# A nanobody against 6-carboxy-5,6,7,8-tetrahydropterin synthase

A phenylalanine flanked by glutamines sits in a loop just past the end of a helix. It is the landmark of the site on our target, a bacterial 6-carboxy-5,6,7,8-tetrahydropterin synthase, and the binder facing it is a nanobody. Every structure and binding effect described here is computed, not measured.

Target sequence: MITVVREVISSTAHQLRGVGCPESRGCLNMHGHNWKIRVSMSGATLDENGMLMDFSLVKRILMEFDHSCLNEHPYFQTHNPTAEELARYFFEKLNQFQAGIRCNWVRIWETENCMVEWNAD

Starting nanobody: QVQLQESGGGLVQPGGSLRLSCAASGSVSSIRSMGWYRQVPGKERELVATIIFDDLELFADSARGRFTISRGNAKNTVYLQMNNLKPEDTAVYYCWSRSSYDIGSETWGQGTQVTVSS

Folding the sequences together gives this model.
């Protein structure tokens, strides 16, 4: 079993939708983040070039929203565009795009000190 | 169980087009993604395209811009439209599907031959 870890930086805008929120949080306004996104992928079989997977496809998934507003994507019409939901979104897609591999976890830093991890149980 | 049946392979001249189809049967409601691999004799299978249910489509570099992948009105049929075919596209094309996160949970079709020759 081989495990690789990859990291990208993605820049998006988002606006959280407050449920029961009176008005004290600035996150109810549109604002931007530079997300640091780190993912762990595992598999048993290397390709003819000695590679576990096509990293360009992983990067395409992770950079899907780069330079865009999360709120305008169909997924985030029914899911609040939080770091938790973004990590969930990437985790699900990274587990479905290629045979013989899986995603172990997705970690997203909203700021240097705030990290969310979505993982397999 | 999920079972997959490919159709649409054949012989075509360079620059031509083919449309492959893959029909899934059995436990089709559990399928999360479907797609296509291809295999040249003596080589490992390589990914061509994947459709992740919820409208995400991914393509290998060799297919990008020339191939499209789509679902039929029912969730259980997937199509690969291959345009501007080249001799390098000659291979056996396998449909695959995935229903869970577990490695080895994939289901494979028996394959359909695509031959591009002048």
């Amino acid at each position: 079993m081989i495990t690789v870890v990859r990291e990208v930086i993605s820049s998006t805008a988002h606006q959280l939708r407050g449920v029961g929120c009176p008005e004290s949080r600035g996150c109810l306004n549109m604002h931007g983040h530079n997300w640091k996104i780190r993912v762990s992928m595992s598999g048993a079989t290397l390709d003819e070039n000695g590679m576990l997977m096509d990293f360009s496809l992983v990067k395409r998934i992770l950079m899907e929203f780069d330079h865009s507003c999360l709120n305008e994507h169909p997924y985030f019409q029914t899911h609040n565009p939080t770091a938790e939901e973004l990590a969930r979104y990437f985790f699900e897609k990274l587990n479905q795009f290629q045979a013989g591999i899986r995603c172990n976890w997705v970690r997203i830093w909203e700021t240097e000190n705030c990290m969310v991890e979505w993982n397999a149980d | 169980q999920v079972q997959l049946q490919e159709s649409g392979g054949g012989l075509v001249q360079p620059g031509g087009s083919l449309r492959l189809s893959c029909a899934a049967s059995g436990s089709v409601s559990s399928i999360r993604s479907m797609g296509w691999y291809r295999q040249v004799p003596g080589k490992e299978r390589e990914l061509v395209a994947t459709i992740i249910f919820d409208d995400l489509e991914l393509f290998a570099d060799s297919a990008r811009g020339r191939f499209t992948i789509s679902r039929g009105n029912a969730k259980n049929t997937v199509y690969l439209q291959m345009n501007n075919l080249k001799p390098e596209d000659t291979a056996v094309y396998y449909c695959w599907s995935r229903s869970s996160y577990d490695i080895g949970s994939e289901t494979w079709g028996q394959g359909t031959q695509v031959t591009v020759s002048s």

Residues are numbered sequentially along each chain, with no antibody numbering scheme. The phenylalanine is target F97, in the loop from Q96 to G100. Substitutions are always in the binder, and each mutant is compared with the parent sequence, the best design up to that point.

## CDR1 and CDR2 beside the helices

What happens with S33T+L58W, in CDR1 and CDR2?

Prediction: The mutant ranks worse. Binder S33 hydrogen-bonds to the backbone of target Q96, whereas threonine only rests against that residue. Tryptophan keeps the leucine's contacts with target R60, I61 and F97 and adds K93. Elsewhere some contacts form, but binder Y37 no longer lies against target A99. The lost bond or the added bulk could be responsible.

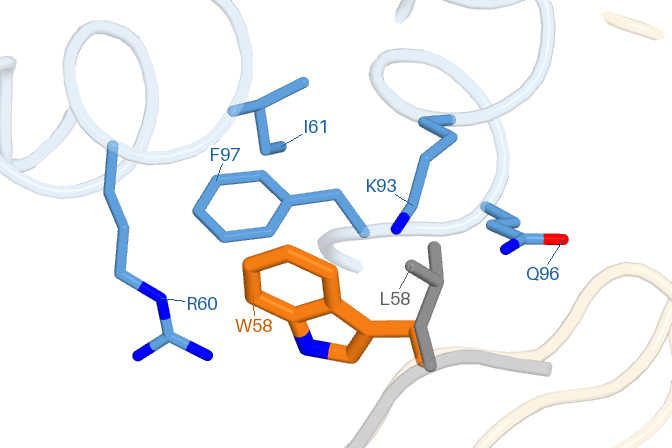
L58W near target R60, I61, K93 and F97, with the old binder laid onto the new pose, the old side chain gray, the new one orange and target residues blue. Throughout, dashed lines are the polar contacts of just the one model drawn; only those that persist from model to model count as bonds in the text.

How does S33R+L56S, in the same loops, compare?

Prediction: It ranks far worse, and no reliable bound arrangement emerges. In the parent, binder S33 bonds to the backbone of target Q96 and binder L56 leans on target K93. Arginine may be too long for the first role, or serine too small and polar for the second.

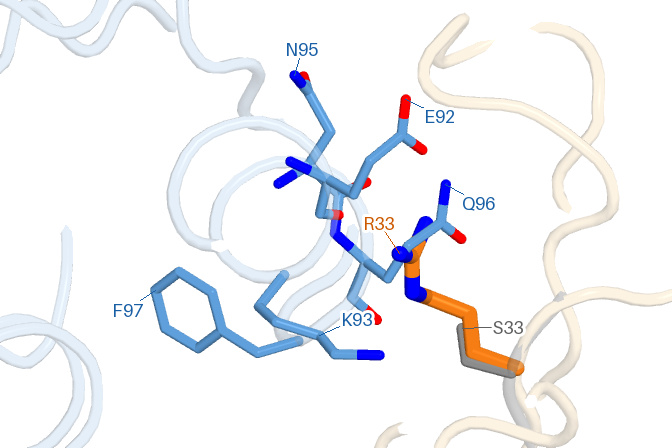
S33R near target K93, Q96 and F97, with the mutant laid onto the parent's pose.

## The edge and middle of the target loop

What does E106L do in CDR3?

Prediction: It is expected to hurt badly, leaving the binder's placement uncertain. Binder E106 lies against target A99 and hydrogen-bonds to the backbone of G100. Leucine has no side-chain oxygen to accept such a bond, a plausible reason for the drop.

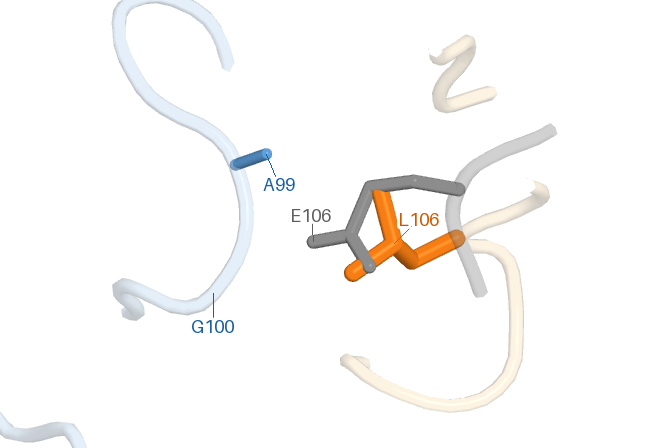
E106L beside target A99 and G100.

And I52V, in CDR2?

Prediction: The substitution is neutral, so the parent stays. Valine is one carbon shorter than isoleucine but reaches the same target residues, K93, Q96 and F97. Binder F53 gains contacts with target E92, K93 and Q96, while binder T50 loses its bond to the F97 backbone. These changes may cancel out.

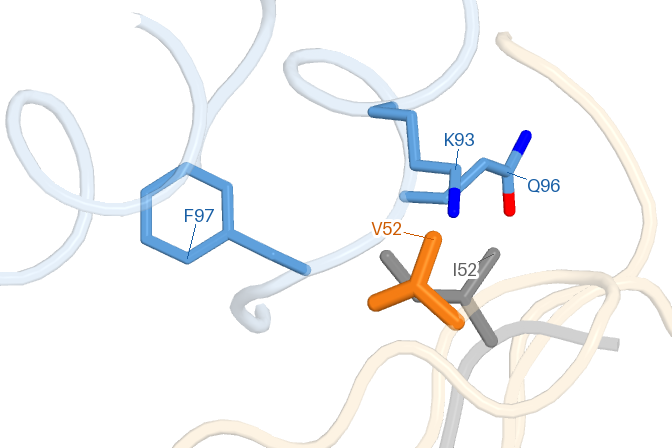
I52V among target K93, Q96 and F97.

What follows from L56P+W96S, spanning CDR2 and CDR3?

Prediction: This pair is deleterious. Binder W96 spreads its ring over target F97, Q98 and A99, while serine only grazes A99. Proline at 56 gives up target K93, and binder L58 loses target R60 and I61. Both substitutions remove nonpolar surface, so either could account for the result.

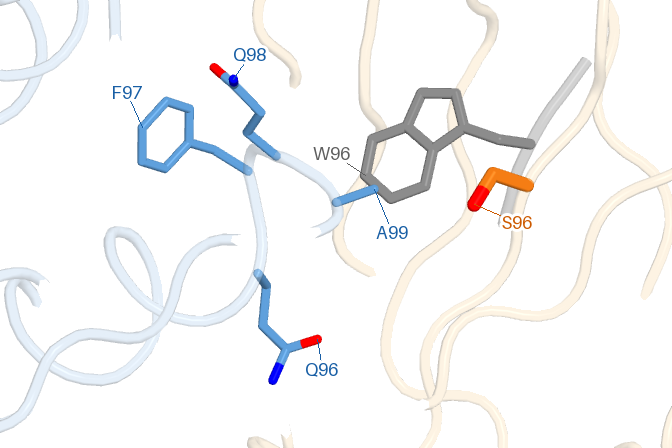
W96S facing target Q96, F97, Q98 and A99.

What about W96V alone?

Prediction: The mutant ranks worse. Valine makes no lasting contact with the target, and binder L58 loses target R60. Since valine is also nonpolar, the comparison suggests that position 96 needs the tryptophan's reach and breadth to cover target F97 through A99.

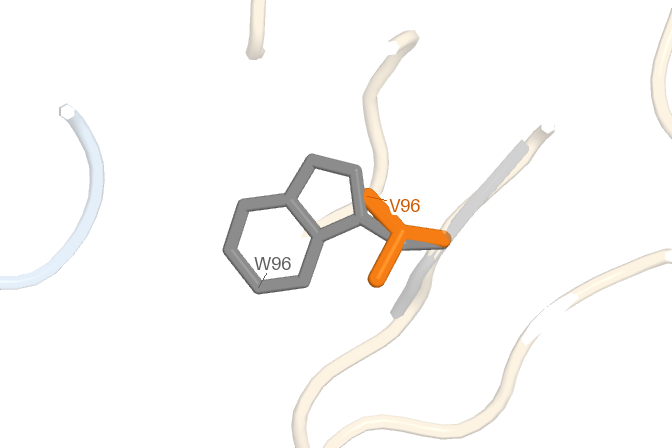
W96V with the old binder laid onto the new pose and no target residue near enough to draw.

## CDR3 and other contacts along the target backbone

How does the binder take R98Y+Y101W, both in CDR3?

Prediction: The pair is strongly deleterious, and no dependable complex is modelled. In the parent, binder R98 hydrogen-bonds to the backbone of target Q98 and I101, and binder Y101 lies against target F91 and N95. The new rings may be hard to fit together, though without a trustworthy structure that is a guess.

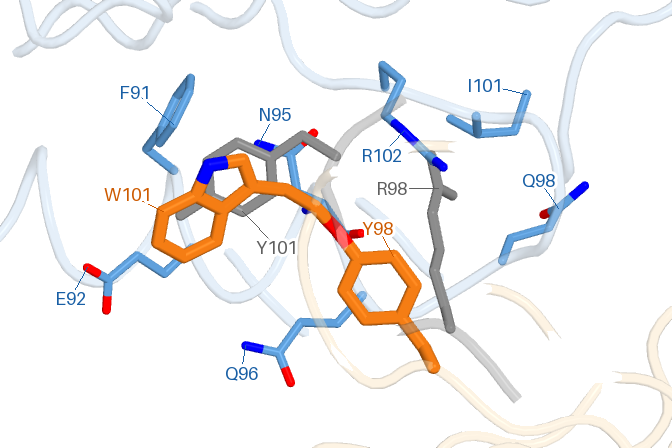
R98Y+Y101W near target F91, N95, Q96, Q98 and I101.

What is the effect of R98L?

Prediction: It is expected to hurt. Leucine touches target Q96 in place of the arginine's backbone bonds, and binder E106 loses its bond to target G100 too. Leucine seems to offer this parent too little in exchange, and may also change how CDR3 sits.

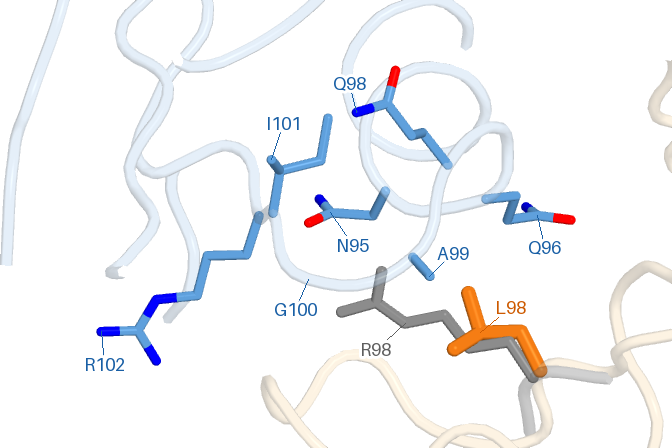
R98L beside the target stretch from N95 to R102.

Where does W96I+E106Y, within CDR3, land?

Prediction: It ranks worse. Isoleucine only brushes target A99, echoing the other small replacements for binder W96. Tyrosine at 106 preserves both the A99 contact and the bond to the G100 backbone. The binder also settles differently, and its S33 loses the bond to target Q96. The missing tryptophan is a likely contributor, but the tyrosine's own effect is unresolved.

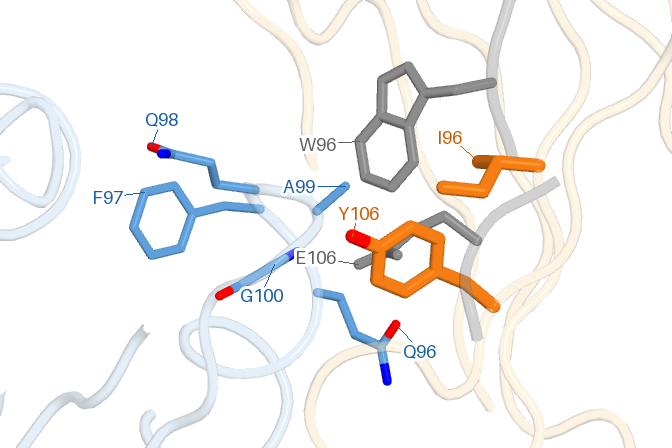
W96I+E106Y along target Q96, F97, Q98, A99 and G100.

What does E106R bring?

Prediction: The mutant ranks far worse, with no convincing placement on the target. Glutamate and tyrosine, which both bond to the target G100 backbone, have a side-chain oxygen that can accept a hydrogen bond. Arginine and leucine do not. The pattern suggests that an acceptor suits this position, although the charge reversal may matter as well.

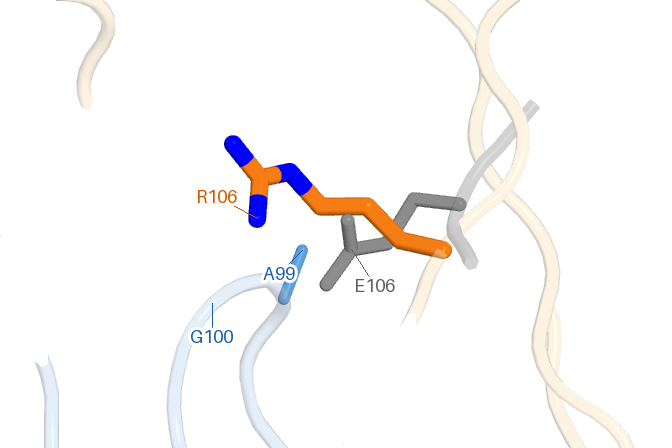
E106R beside target A99 and G100.

What comes of R32T+T50P, in CDR1 and CDR2?

Prediction: The combination is deleterious. Threonine at 32 keeps only a faint trace of the arginine's contact with target Q96. Proline at 50 still meets target F97 but has no hydroxyl to bond to its backbone. That bond also disappears in the neutral I52V mutant, so its loss may not be the whole explanation.

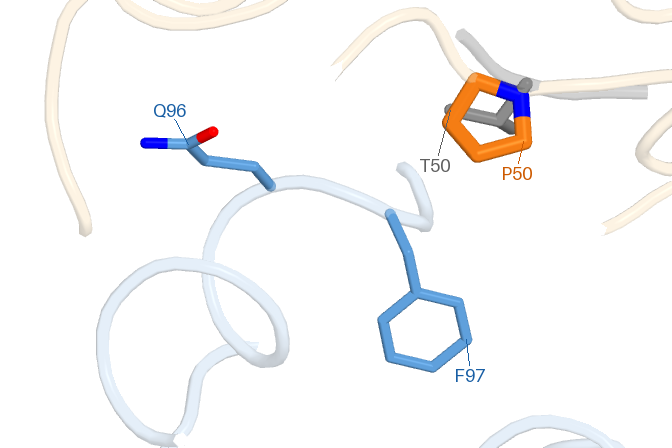
T50P next to target Q96 and F97.

How does R98Y fare by itself?

Prediction: It ranks worse. Tyrosine lies against target N95 and Q96 without the arginine's backbone bonds, and binder I103 loses target M1, G100 and R102. The drop is smaller than with R98Y+Y101W, which suggests that the tryptophan adds to the cost in that pair.

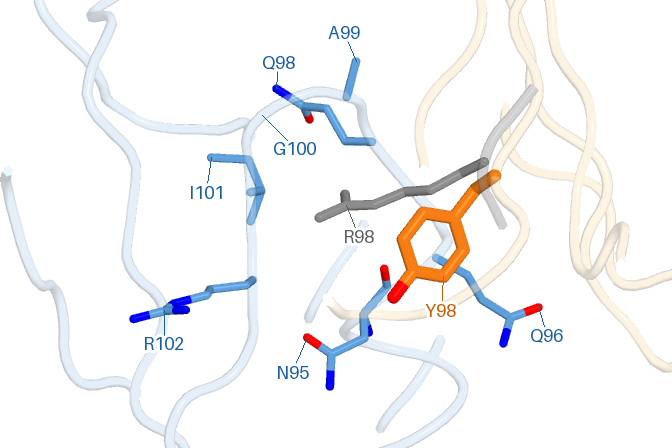
R98Y beside the target stretch from N95 to R102.

## Around target Q96

What happens when I52F+Y101D changes CDR2 and CDR3 together?

Prediction: The mutant ranks better and becomes the parent sequence. Phenylalanine presents a broader nonpolar face to the same target residues, K93, Q96 and F97. Aspartate at 101 gives up target F91, keeps N95 and hydrogen-bonds to Q96. Target R60 also gains a salt bridge with binder D61 and a bond to the backbone of binder F59. Fuller packing and the new polar contacts are both plausible causes, and neither substitution can take the credit alone.

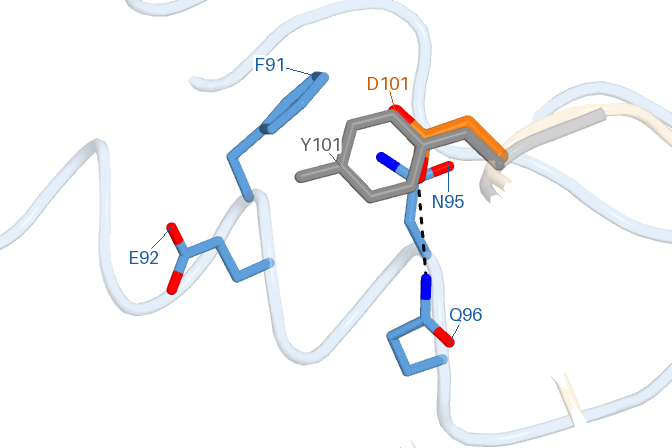
Y101D near target F91, E92, N95 and Q96.

What does S99T do to this parent's CDR3?

Prediction: It is expected to make little difference, and it is not kept. Binder S99 only skims target Q96, and threonine has no consistent target contact. Binder D101 loses its bond to Q96 with no clear penalty, hinting that this bond is dispensable.

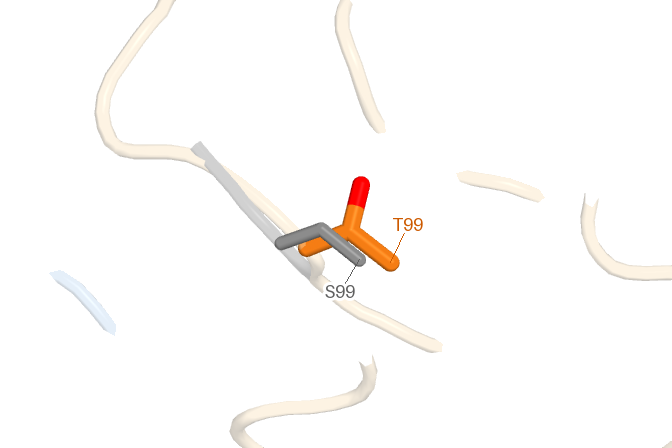
S99T, with no target residue near enough to draw.

What about its neighbour, with R98P?

Prediction: The substitution is beneficial, and it joins I52F+Y101D in the parent sequence. Proline keeps the contact that arginine makes with target Q96 in this parent but loses the backbone bonds to Q98 and I101. Binder F52 now reaches target I61, and binder D54 bonds to target H73, although it also nears the like-charged target E64. The new bonds to target R60 disappear.

Leucine and tyrosine also forfeit the arginine's bonds and rank worse, so the bonds alone cannot explain this position. Proline restricts the backbone and may hold CDR3 in a suitable shape. The other replacements are made in the earlier parent, however, so the background could matter too.

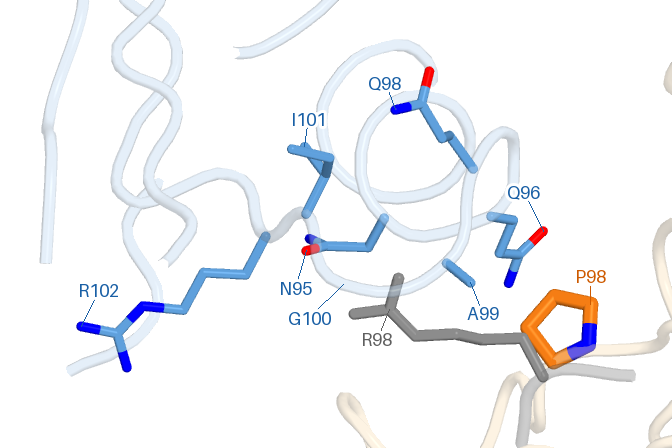
R98P beside the target stretch from N95 to R102.

## Between target F97 and the helices

How does L58I+W96A, in CDR2 and CDR3, compare?

Prediction: It is expected to hurt. Isoleucine at 58 retains target L57, R60 and I61 but misses F97. Alanine at 96 cannot keep up any of the tryptophan's contacts, though binder P98 now meets target Q98 and A99. Both substitutions withdraw from target F97, which probably costs more than the proline recovers.

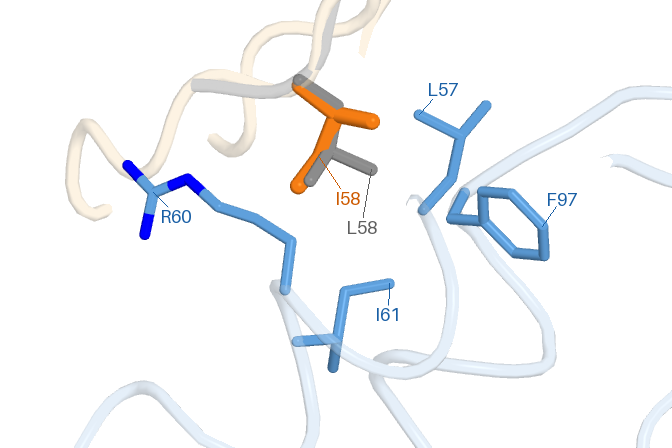
L58I facing target L57, R60, I61 and F97.

What is the outcome of F52D in CDR2?

Prediction: The mutant ranks far worse. Aspartate forms a salt bridge with target K93 but abandons the phenylalanine's packing against I61, K93, Q96 and F97. Binder D54 also loses its bond to target H73. An ion pair appears to be a poor trade for nonpolar coverage here, since the aspartate must shed water to sit in a largely greasy patch.

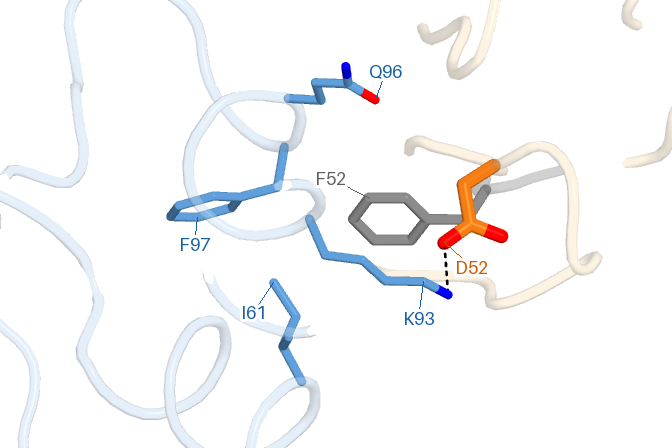
F52D among target I61, K93, Q96 and F97.

And F52W+W96Y, which changes rings in CDR2 and CDR3?

Prediction: The pair is strongly deleterious. Tryptophan at 52 keeps the phenylalanine's partners and adds hydrogen bonds to target Q96 and the K93 backbone. Tyrosine at 96 bonds to the target F97 backbone and still meets F97 and Q98, but loses A99. Binder D54 loses its bonds to target H73 and Y89. These contacts do not readily explain so large a drop, and either ring could be at fault.

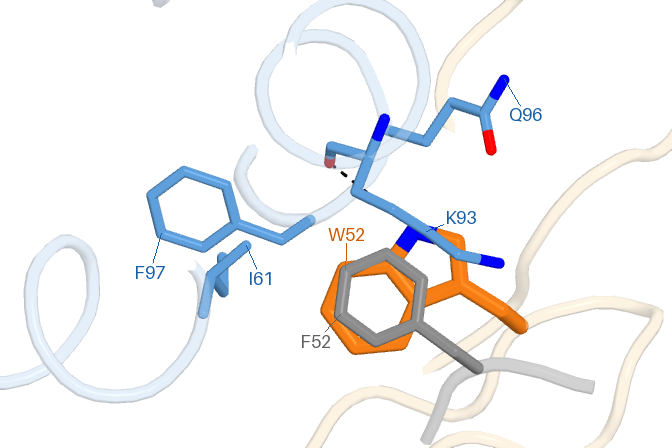
F52W among target I61, K93, Q96 and F97.

What does L56R do in CDR2?

Prediction: It is expected to hurt severely, and the binder cannot be placed with confidence. In this parent, binder L56 nestles against target I61, E64 and K93. Arginine might pair with E64, but it also brings positive charge near target K93 and R60. A compact nonpolar side chain seems to fit better, consistent with the mutants carrying serine or proline here.

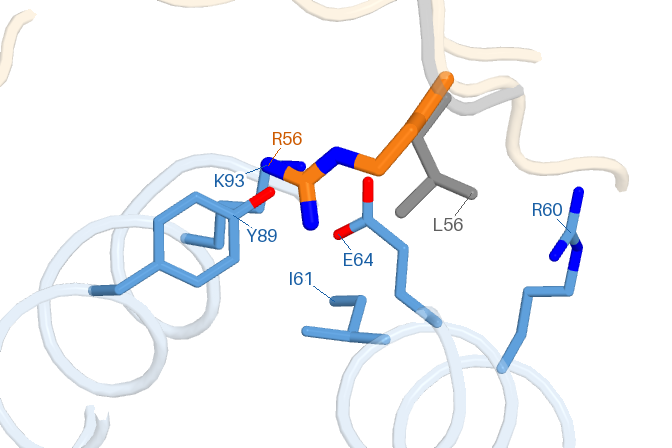
L56R near target R60, I61, E64, Y89 and K93, with the mutant laid onto the parent's pose.

## The whole interface

The best design carries I52F+Y101D+R98P. It ranks far better than the start, and its predicted interface is moderately confident.

Final nanobody: QVQLQESGGGLVQPGGSLRLSCAASGSVSSIRSMGWYRQVPGKERELVATIFFDDLELFADSARGRFTISRGNAKNTVYLQMNNLKPEDTAVYYCWSPSSDDIGSETWGQGTQVTVSS

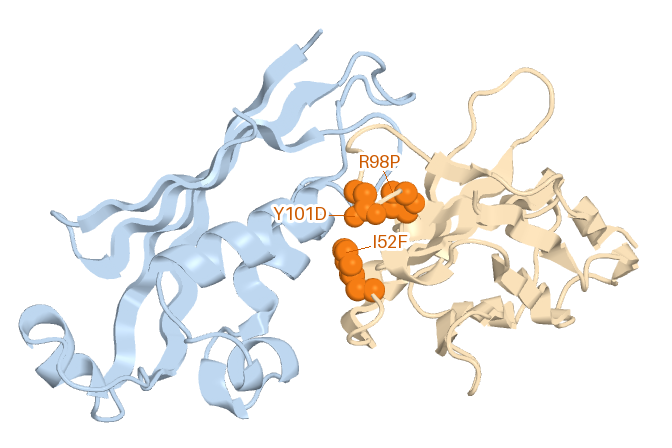
The final complex, with the target pale blue, the binder pale orange and side chains that differ from the start as orange spheres.

The predictions favor nonpolar coverage of target F97 and its surroundings. That means tryptophan at binder 96 across target F97 to A99, phenylalanine at 52 against I61, K93, Q96 and F97, and leucines at 56 and 58 along the helices. In CDR3 they favor proline at 98, at least alongside F52 and D101. The aspartate's own value is uncertain, as it has no clear target contact in the final model.

Around this core, the favored design keeps hydroxyl groups at binder S33, T50 and Y37, bonded to the backbone of target Q96, F97 and A99 respectively. Binder D54 pairs with target K93 and bonds to H73 and Y89. Glutamate remains the cautious choice at binder 106, given how its replacements fare, although its bond to target G100 is absent from the final model.

The predictions argue against small side chains at binder 96, aspartate at 52, arginine at 56, leucine or arginine at 106, and leucine or tyrosine at 98. They also warn against judging a substitution by the bonds it adds, since new hydrogen bonds and salt bridges appear in some of the mutants that rank far worse.